# Fitting a nanobody to a helix and strand surface of a Rhizobium DUF6894 protein

A surface made largely of aliphatic side chains and threonines poses a difficult chemical problem. It offers nonpolar area to bury but few directional interactions to hold a partner in one orientation. The target here, a DUF6894 domain-containing protein from Rhizobium, presents such a site where a helix meets a strand, with some polar and charged residues nearby.

Target sequence: MSLYYFHVVGQKSKIEDLEGTDCADLGAATAEAIANARDLMAHAIRQGRDRSSRSIEVRDADGTIVLTVPFRQAISEAE

Starting nanobody (VHH) sequence: DVQLVESGGGLVQPGGSLRLSCAASESISSIDVMAWYRQGPGEQRELVAVILGETNTNYADSVKGRFTISRDNAKNMVYLLMSNLRPEDTAVYYCNRLYSEPWGQGTQVTVSS

Predicted complex (target, then binder):
């Protein structure tokens, strides 16, 4: 288990994850980031807002960025 | 539901290189996280690398700088390029969607003199 932080970043804003989440490995942290992105987009849509330009910035306990998931990458594009 | 077939394993000397392939029976969505795992003798299966889309990758510390995961969505293929191989990389390697079942047969990689 390792502690990862899931910050929500946009062009002019950052919402810091101060608590963090214990994840079994990087795969679990990746899945959590994708789920968070989808949840935030879904809530925003219910409020009439498009937040899809934001990203989840995943950092480890040392503060190193280990993954950045653009919200749009968490959903399918047209094929 | 998606069947994944690993191939490309073999016997290689320390310091060598090997490219593993993973063929999917159906289209792999760009939003699926694809992963390579490995399991050495008597060990638990461990996550080695993940890829989201075509460029968003990350690796276990033990393989950073030596392994590269990639995917070709047009061919429904996922790859693992292994360089500077060490005996401790000896394992059966598996490809799957992240945290998905079932597992394929895997492909054996043996690094030995």

Residues are numbered sequentially along each chain, without an antibody numbering scheme. All structures, and all judgments of whether an edit strengthens, weakens or maintains binding, are computed rather than measured. Each design is compared with the parent sequence, meaning the best one so far. The first parent is the starting nanobody, which cannot be placed reliably on the target.

## 1. Ser29Met/Asn56His

With Ser29Met in CDR1 and Asn56His in CDR2, the modelled interface deteriorates. Both edits enlarge small polar side chains, but neither this design nor its parent has a dependable position on the target, so contacts cannot explain the result.

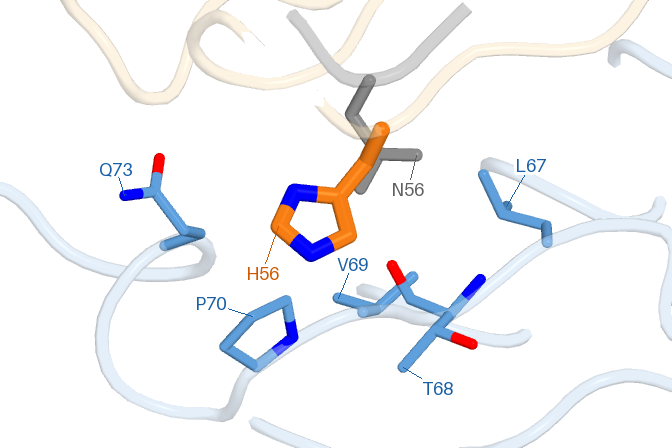
Asn56His near target Thr68, Pro70 and Gln73, with the old side chain in gray, the new one in orange and target residues in blue. Only one of the repeated predictions is pictured each time, with dashes for its possible hydrogen bonds; some don't hold up in repeat predictions, and the text doesn't count them.

## 2. Asn56His/Asn58Asp

The CDR2 pair Asn56His/Asn58Asp is disfavored by the calculation. One amide becomes an imidazole ring and the other a negatively charged carboxylate, and the binder's placement remains uncertain. His56 is shared with the previous design, but its own effect is not isolated.

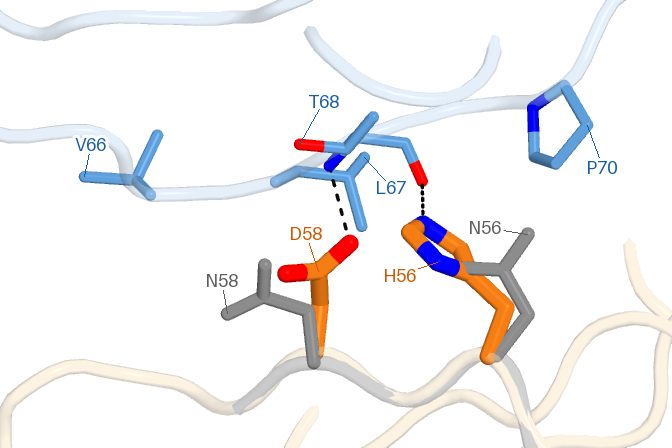
Asn56His/Asn58Asp beside target Val66, Leu67, Thr68 and Pro70, with the old binder superimposed on the new pose.

## 3. Leu52Pro/Asn56Ile

Leu52Pro/Asn56Ile, also in CDR2, is computed to be unfavorable. Proline restricts the backbone and removes its amide hydrogen, while isoleucine replaces a polar group with branched hydrocarbon. Either could disturb the loop, although no trustworthy complex is available to show this.

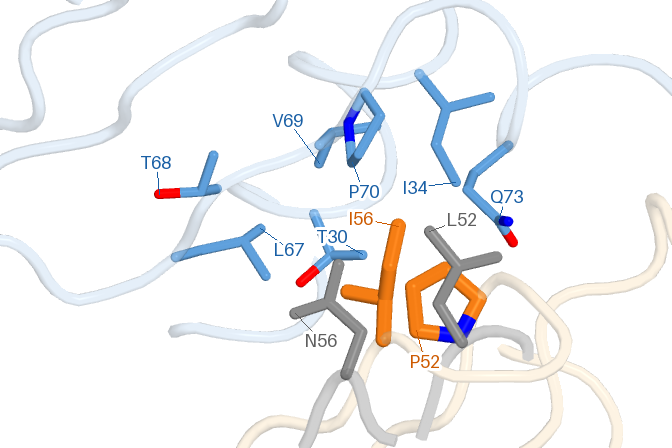
Leu52Pro/Asn56Ile among target Thr30, Ile34, Leu67, Val69 and Gln73.

## 4. Thr55Gly

When Thr55Gly is made in CDR2 of the starting sequence, the modelled interface deteriorates. Glycine removes the side chain and frees the backbone. That flexibility may be a cost in this version of the loop, whose position against the target is still unresolved.

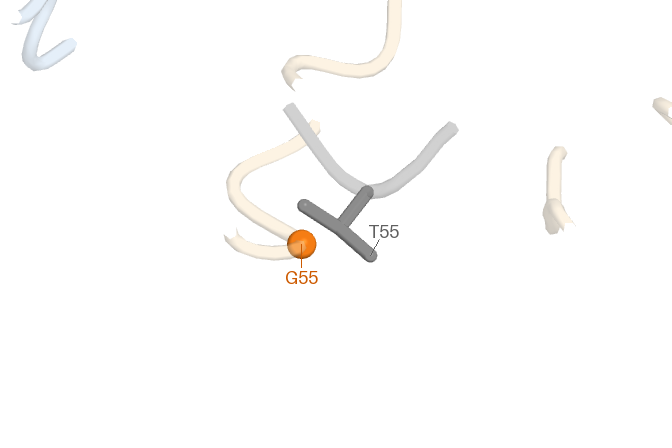
Thr55Gly, with no target residue close enough to be drawn.

## 5. Ile31Lys/Val33His

The calculation disfavors Ile31Lys/Val33His in CDR1. Two aliphatic side chains give way to a cation and a polar ring, which would be costlier to bury. Without a reliable arrangement of the partners, this is only a chemical expectation.

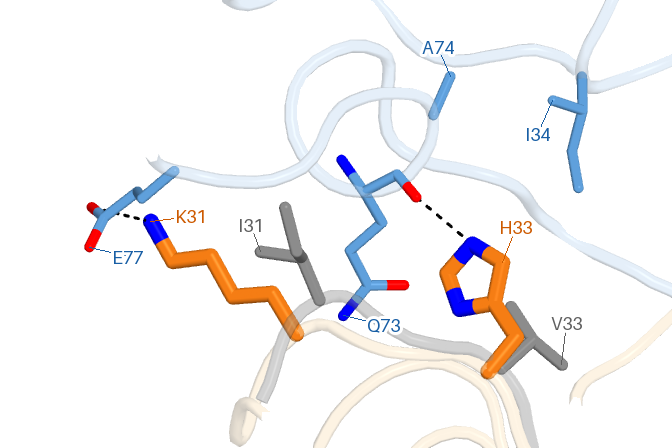
Ile31Lys/Val33His near target Ile34, Gln73, Ala74 and Glu77, with the old binder overlaid on the new pose.

## 6. Val50Ser

Val50Ser, at the beginning of CDR2, is computed to be unfavorable. Serine is smaller and more polar than valine, so the result suggests that nonpolar surface is useful here. The model is too uncertain to identify a partner on the target.

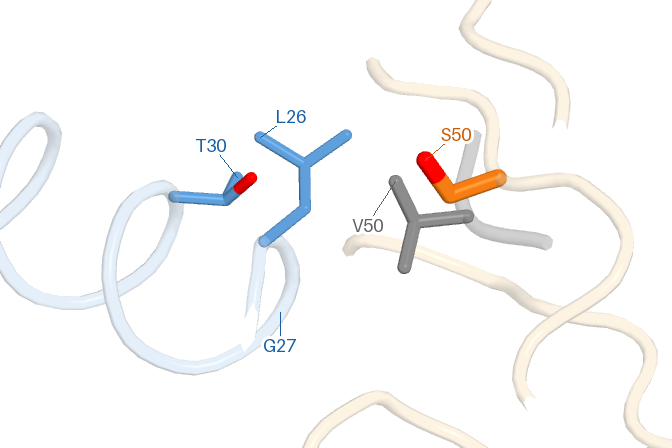
Val50Ser with target Leu26, Gly27 and Thr30.

## 7. Ile31Gln/Asn56Trp

Combining Ile31Gln in CDR1 with Asn56Trp in CDR2 is disfavored by the calculation. The new amide and the large indole ring do not settle the binder into a credible orientation. The starting nanobody remains the parent sequence.

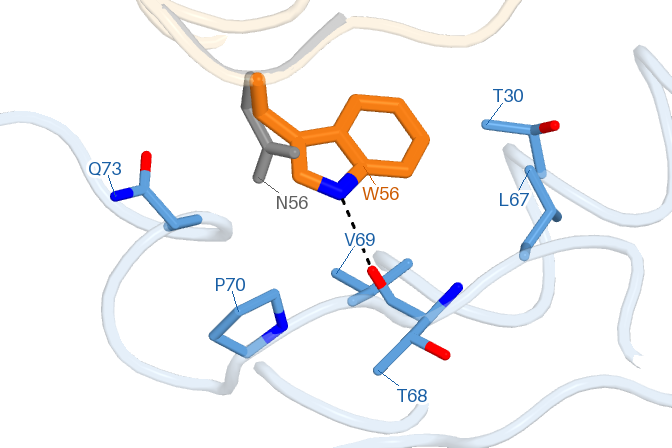
Asn56Trp near target Thr30, Leu67, Pro70 and Gln73, with the old binder superimposed on the new pose.

## 8. Glu54Asp/Asn58Gly

With Glu54Asp/Asn58Gly in CDR2, the modelled interface improves greatly, and this design becomes the parent sequence. The complex can now be modelled with confidence. Binder Asp54 grazes target Gln73, and binder Gly58 lies lightly against target Leu26, Val66 and Leu67. Such faint contacts hardly account for the gain. Both edits remove bulk, which may let CDR2 approach the target strand, but their contributions cannot be separated here.

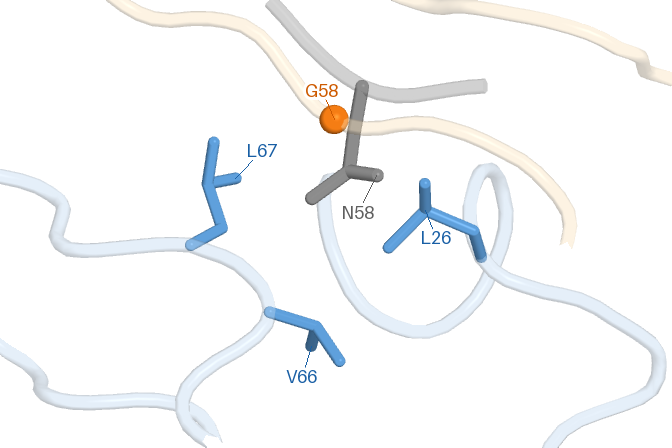
Asn58Gly beside target Leu26, Val66 and Leu67.

## 9. Thr57Ser/Ser100Gly

Thr57Ser/Ser100Gly, in CDR2 and CDR3 respectively, is favored by the calculation, and both edits are carried forward. Binder Ser57 skims target Val66 and Leu67 just as threonine does, and position 100 has no persistent contact in either form. Elsewhere, binder Asn56 trades its hydrogen bond to target Gln73 for packing against Pro70, and binder Tyr99 stops packing against target Ala28. The benefit may be indirect, through loop conformation, and cannot be assigned to either edit.

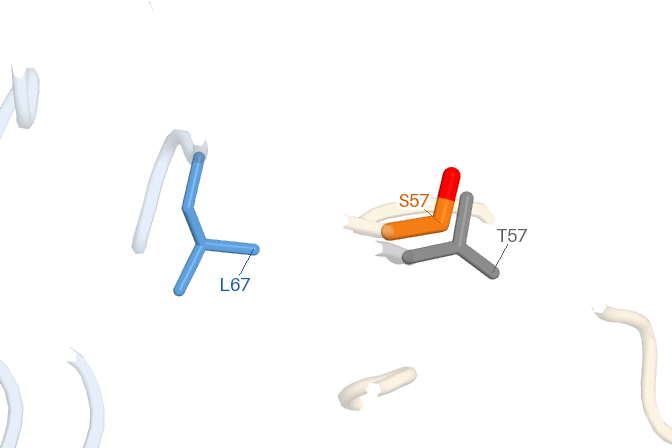
Thr57Ser next to target Leu67.

## 10. Ser57Thr/Gly58Asn

Ser57Thr/Gly58Asn restores two original CDR2 residues, and the modelled interface deteriorates sharply. Binder Asn58 forms a hydrogen bond to the backbone of target Val66 in place of glycine's light contacts, while binder Thr57 has no lasting contact. Binder Asn56 shifts from target Pro70 back to Gln73. The added bulk plausibly holds the loop away from the strand, at a cost that new hydrogen bonds do not repay.

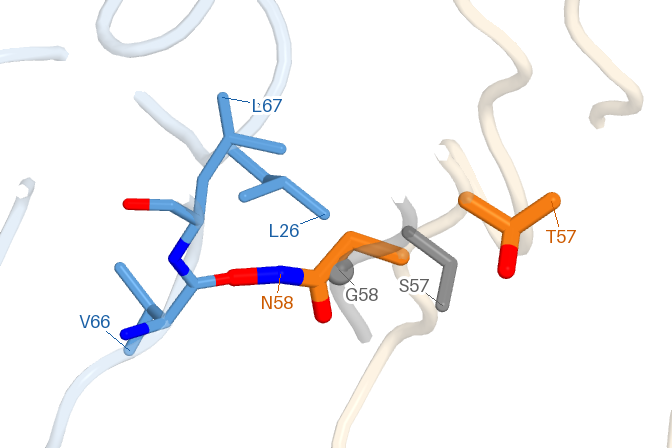
Ser57Thr/Gly58Asn with target Leu26, Val66 and Leu67.

## 11. Gly58Leu

The single CDR2 edit Gly58Leu is computed to be highly unfavorable. Leucine might seem suited to target Leu26, Val66 and Leu67, the nonpolar neighbors of the glycine, yet the binder can no longer be placed reliably. Together with the asparagine and aspartate variants, this suggests that position 58 lacks room for these side chains or needs a backbone conformation accessible to glycine.

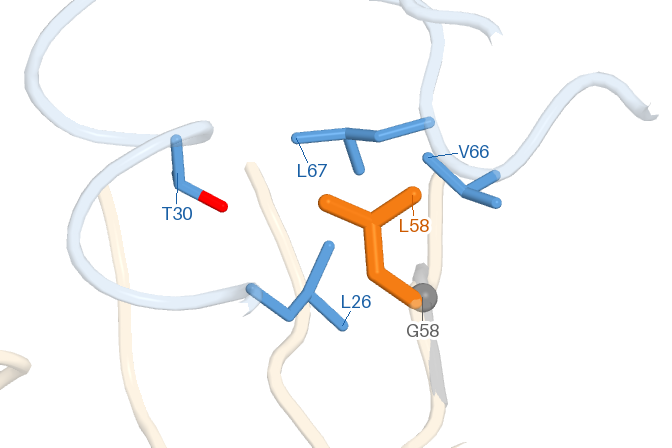
Gly58Leu near target Leu26, Thr30, Val66 and Leu67, with the variant overlaid on the earlier design's pose.

## 12. Val33His

Val33His in CDR1 is strongly disfavored by the calculation. Valine rests against target Thr30, whereas histidine reaches target Ile34 and hydrogen bonds to the backbone of Gln73. Binder Asp32 and Asn56 also gain hydrogen bonds, to target Ser76 and Gln73 respectively. However, binder Ile31 loses its packing against target Ile75 and Ser76, and Asn56 leaves target Pro70. The new polar interactions apparently do not compensate for disturbing the fit of CDR1.

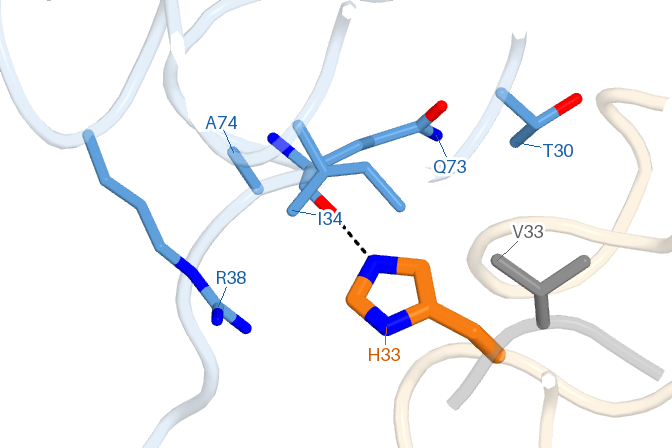
Val33His among target Thr30, Ile34, Arg38 and Gln73.

## 13. Tyr59Asn

Tyr59Asn in CDR2 leaves the modelled interface about as favorable as before and is not retained. Either side chain only brushes target Leu26 and Val66, so the aromatic ring seems dispensable. Binder Asp32 gains a salt bridge to target Arg38 while binder Ile31 loses its packing against target Ile75 and Ser76, changes that may offset each other.

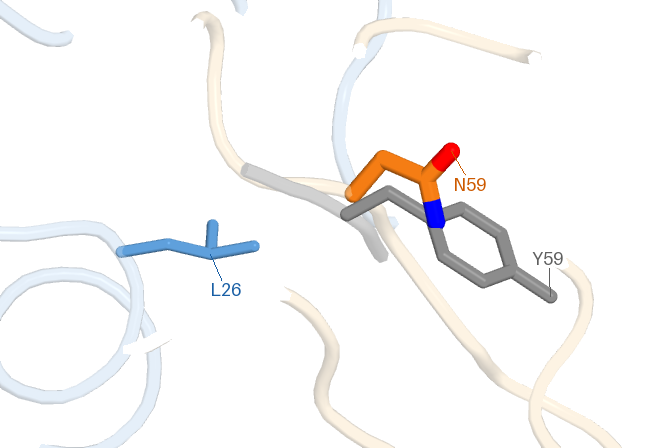
Tyr59Asn beside target Leu26.

## 14. Val33Ile/Ser57Thr

With Val33Ile in CDR1 and Ser57Thr in CDR2, the modelled interface deteriorates severely. Binder Ile33 keeps the contact with target Thr30 and extends to Ile34, while binder Thr57 still grazes target Val66 and Leu67. These contacts do not explain the loss. Each edit adds just one carbon, which suggests tight steric limits at one or both positions.

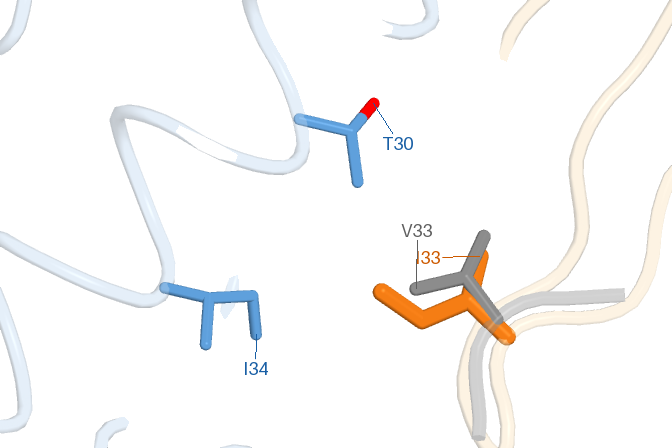
Val33Ile with target Thr30 and Ile34.

## 15. Ser30Arg/Ser57Ala

Ser30Arg/Ser57Ala, spanning CDR1 and CDR2, is computed to be roughly neutral, so the parent sequence stands. Binder Arg30 loses serine's marginal contact with target Gln73. Binder Ala57 stays near target Val66 and Leu67, suggesting that the serine hydroxyl is unnecessary. Binder Leu98 shifts from target Thr30 to Ala31, binder Asn56 from target Pro70 to Gln73, and binder Tyr99 loses its hydrogen bond to target Ala28, with little net effect.

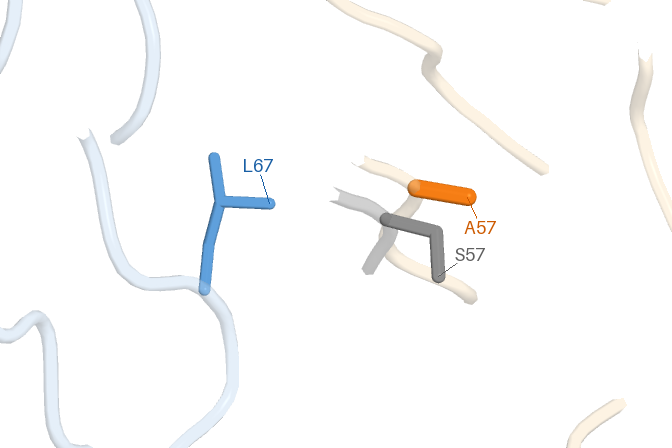
Ser57Ala next to target Leu67.

## 16. Leu52Tyr/Tyr99Gly

The calculation strongly disfavors Leu52Tyr/Tyr99Gly, in CDR2 and CDR3. In the parent sequence, Leu52 nestles against target Val69 and Gln73, and Tyr99 hydrogen bonds to the backbone of target Ala28. After the edits, no dependable complex remains. Crowding at binder position 52, loss of the ring at 99, or both could be responsible.

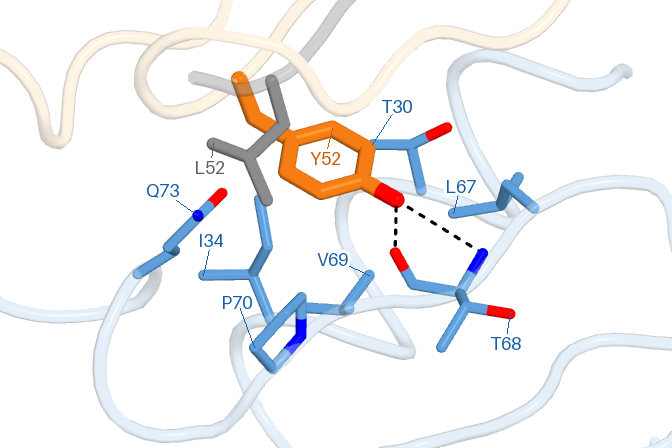
Leu52Tyr among target Thr30, Ile34, Val69 and Gln73.

## 17. Val50Ile/Tyr59Trp

Val50Ile/Tyr59Trp enlarges two CDR2 residues and is computed to be unfavorable. Binder Ile50 reaches target Thr30 as well as Leu26, while binder Trp59 retains only a glancing contact with Leu26. The binder's framework Leu47 loses its packing against that leucine, and Asn56 again exchanges target Pro70 for Gln73. The extra bulk may therefore displace a useful neighbor.

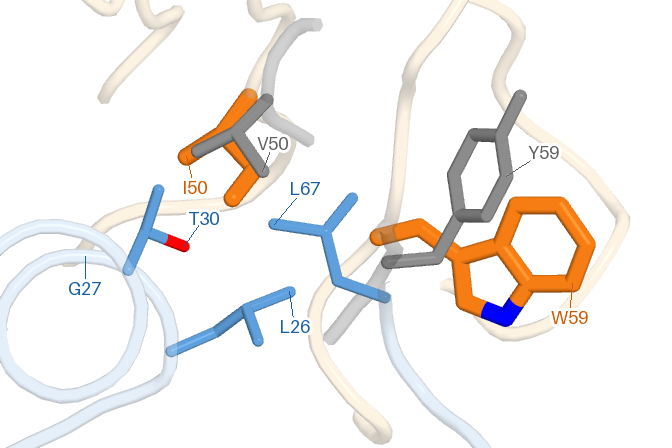
Val50Ile/Tyr59Trp with target Leu26, Gly27, Thr30 and Leu67.

## 18. Tyr99Phe

Tyr99Phe in CDR3 is neither clearly favored nor disfavored and is not carried forward. Removing the hydroxyl costs the hydrogen bond to the backbone of target Ala28, but the ring settles against Ala28 and Ala31. Binder Leu98 also gains contact with target Ala31, and binder Asn56 switches from target Pro70 to Gln73. Nonpolar packing along the helix seems able to replace the lost bond.

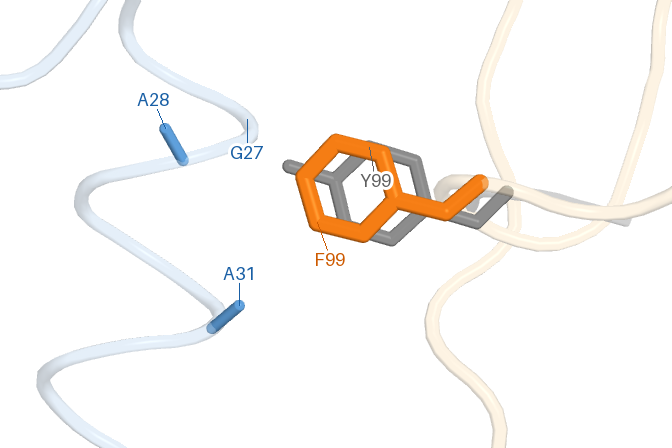
Tyr99Phe beside target Gly27, Ala28 and Ala31.

## 19. Thr55Gly

When Thr55Gly is made in CDR2 of the current parent sequence, the modelled interface improves, and the edit is kept. Neither threonine nor glycine contacts the target consistently. Instead, binder Ser30 and Asp54 gain backbone hydrogen bonds to target Gln73, and binder Val50 reaches target Leu67, while binder Asn56 leaves target Pro70. The same edit is disfavored in design 4, so glycine's flexibility may help only once the surrounding loop can sit against the target.

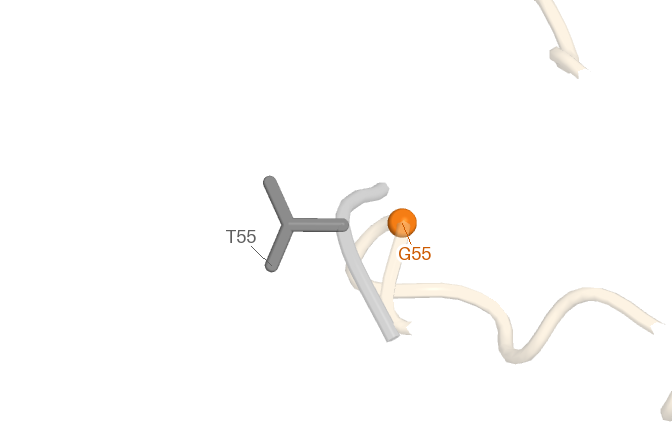
Thr55Gly, with no target residue near enough to appear.

## The resulting design

Design 19 is the best overall and is computed to be far more favorable than the starting nanobody. It carries Glu54Asp/Thr55Gly/Thr57Ser/Asn58Gly/Ser100Gly, each of which shortens or removes a side chain, and its interface is predicted with confidence.

Final sequence: DVQLVESGGGLVQPGGSLRLSCAASESISSIDVMAWYRQGPGEQRELVAVILGDGNSGYADSVKGRFTISRDNAKNMVYLLMSNLRPEDTAVYYCNRLYGEPWGQGTQVTVSS

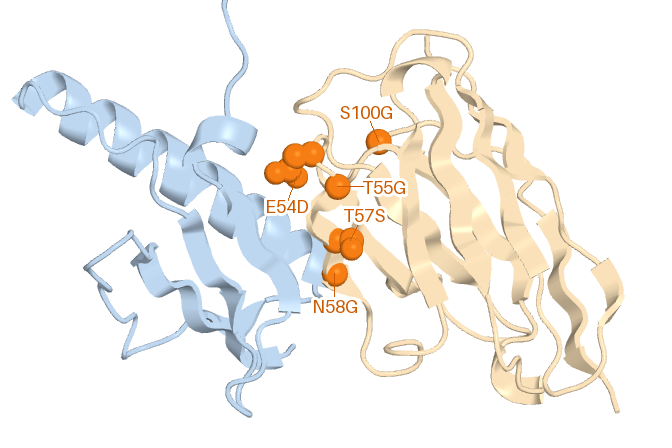
The whole final complex, with the target in pale blue, the binder in pale orange and side chains that differ from the start as orange spheres.

## What the target asks of a binder

The predictions favor an interface carried by moderately sized aliphatic side chains. Binder Leu47 and Val50 cover target Leu26, with Val50 also meeting target Leu67. Binder Leu52 lies against target Val69 and Gln73, binder Val33 and Leu98 against the target helix at Thr30, and binder Ile31 against target Ile75 and Ser76. Polar anchoring comes from backbone hydrogen bonds linking binder Ser30 and Asp54 to target Gln73, while binder Asn56 rests against target Thr68. Either tyrosine or phenylalanine serves at binder position 99, beside target Ala28.

Around these contacts, the calculation favors a compact CDR2, with glycine at 58, serine or alanine at 57, and glycine at 55 once the other retained edits are present. Binder Asp61 remains near the like-charged target Asp60, a possible repulsion that no edit tests directly.

The predictions argue against leucine at binder position 58 and histidine at 33 and, less certainly because the edits are paired, against added bulk at 50, 52, 57 or 59. On this surface, an extra hydrogen bond or nonpolar contact is not expected to strengthen binding if the side chain providing it disturbs the fit of its neighbors.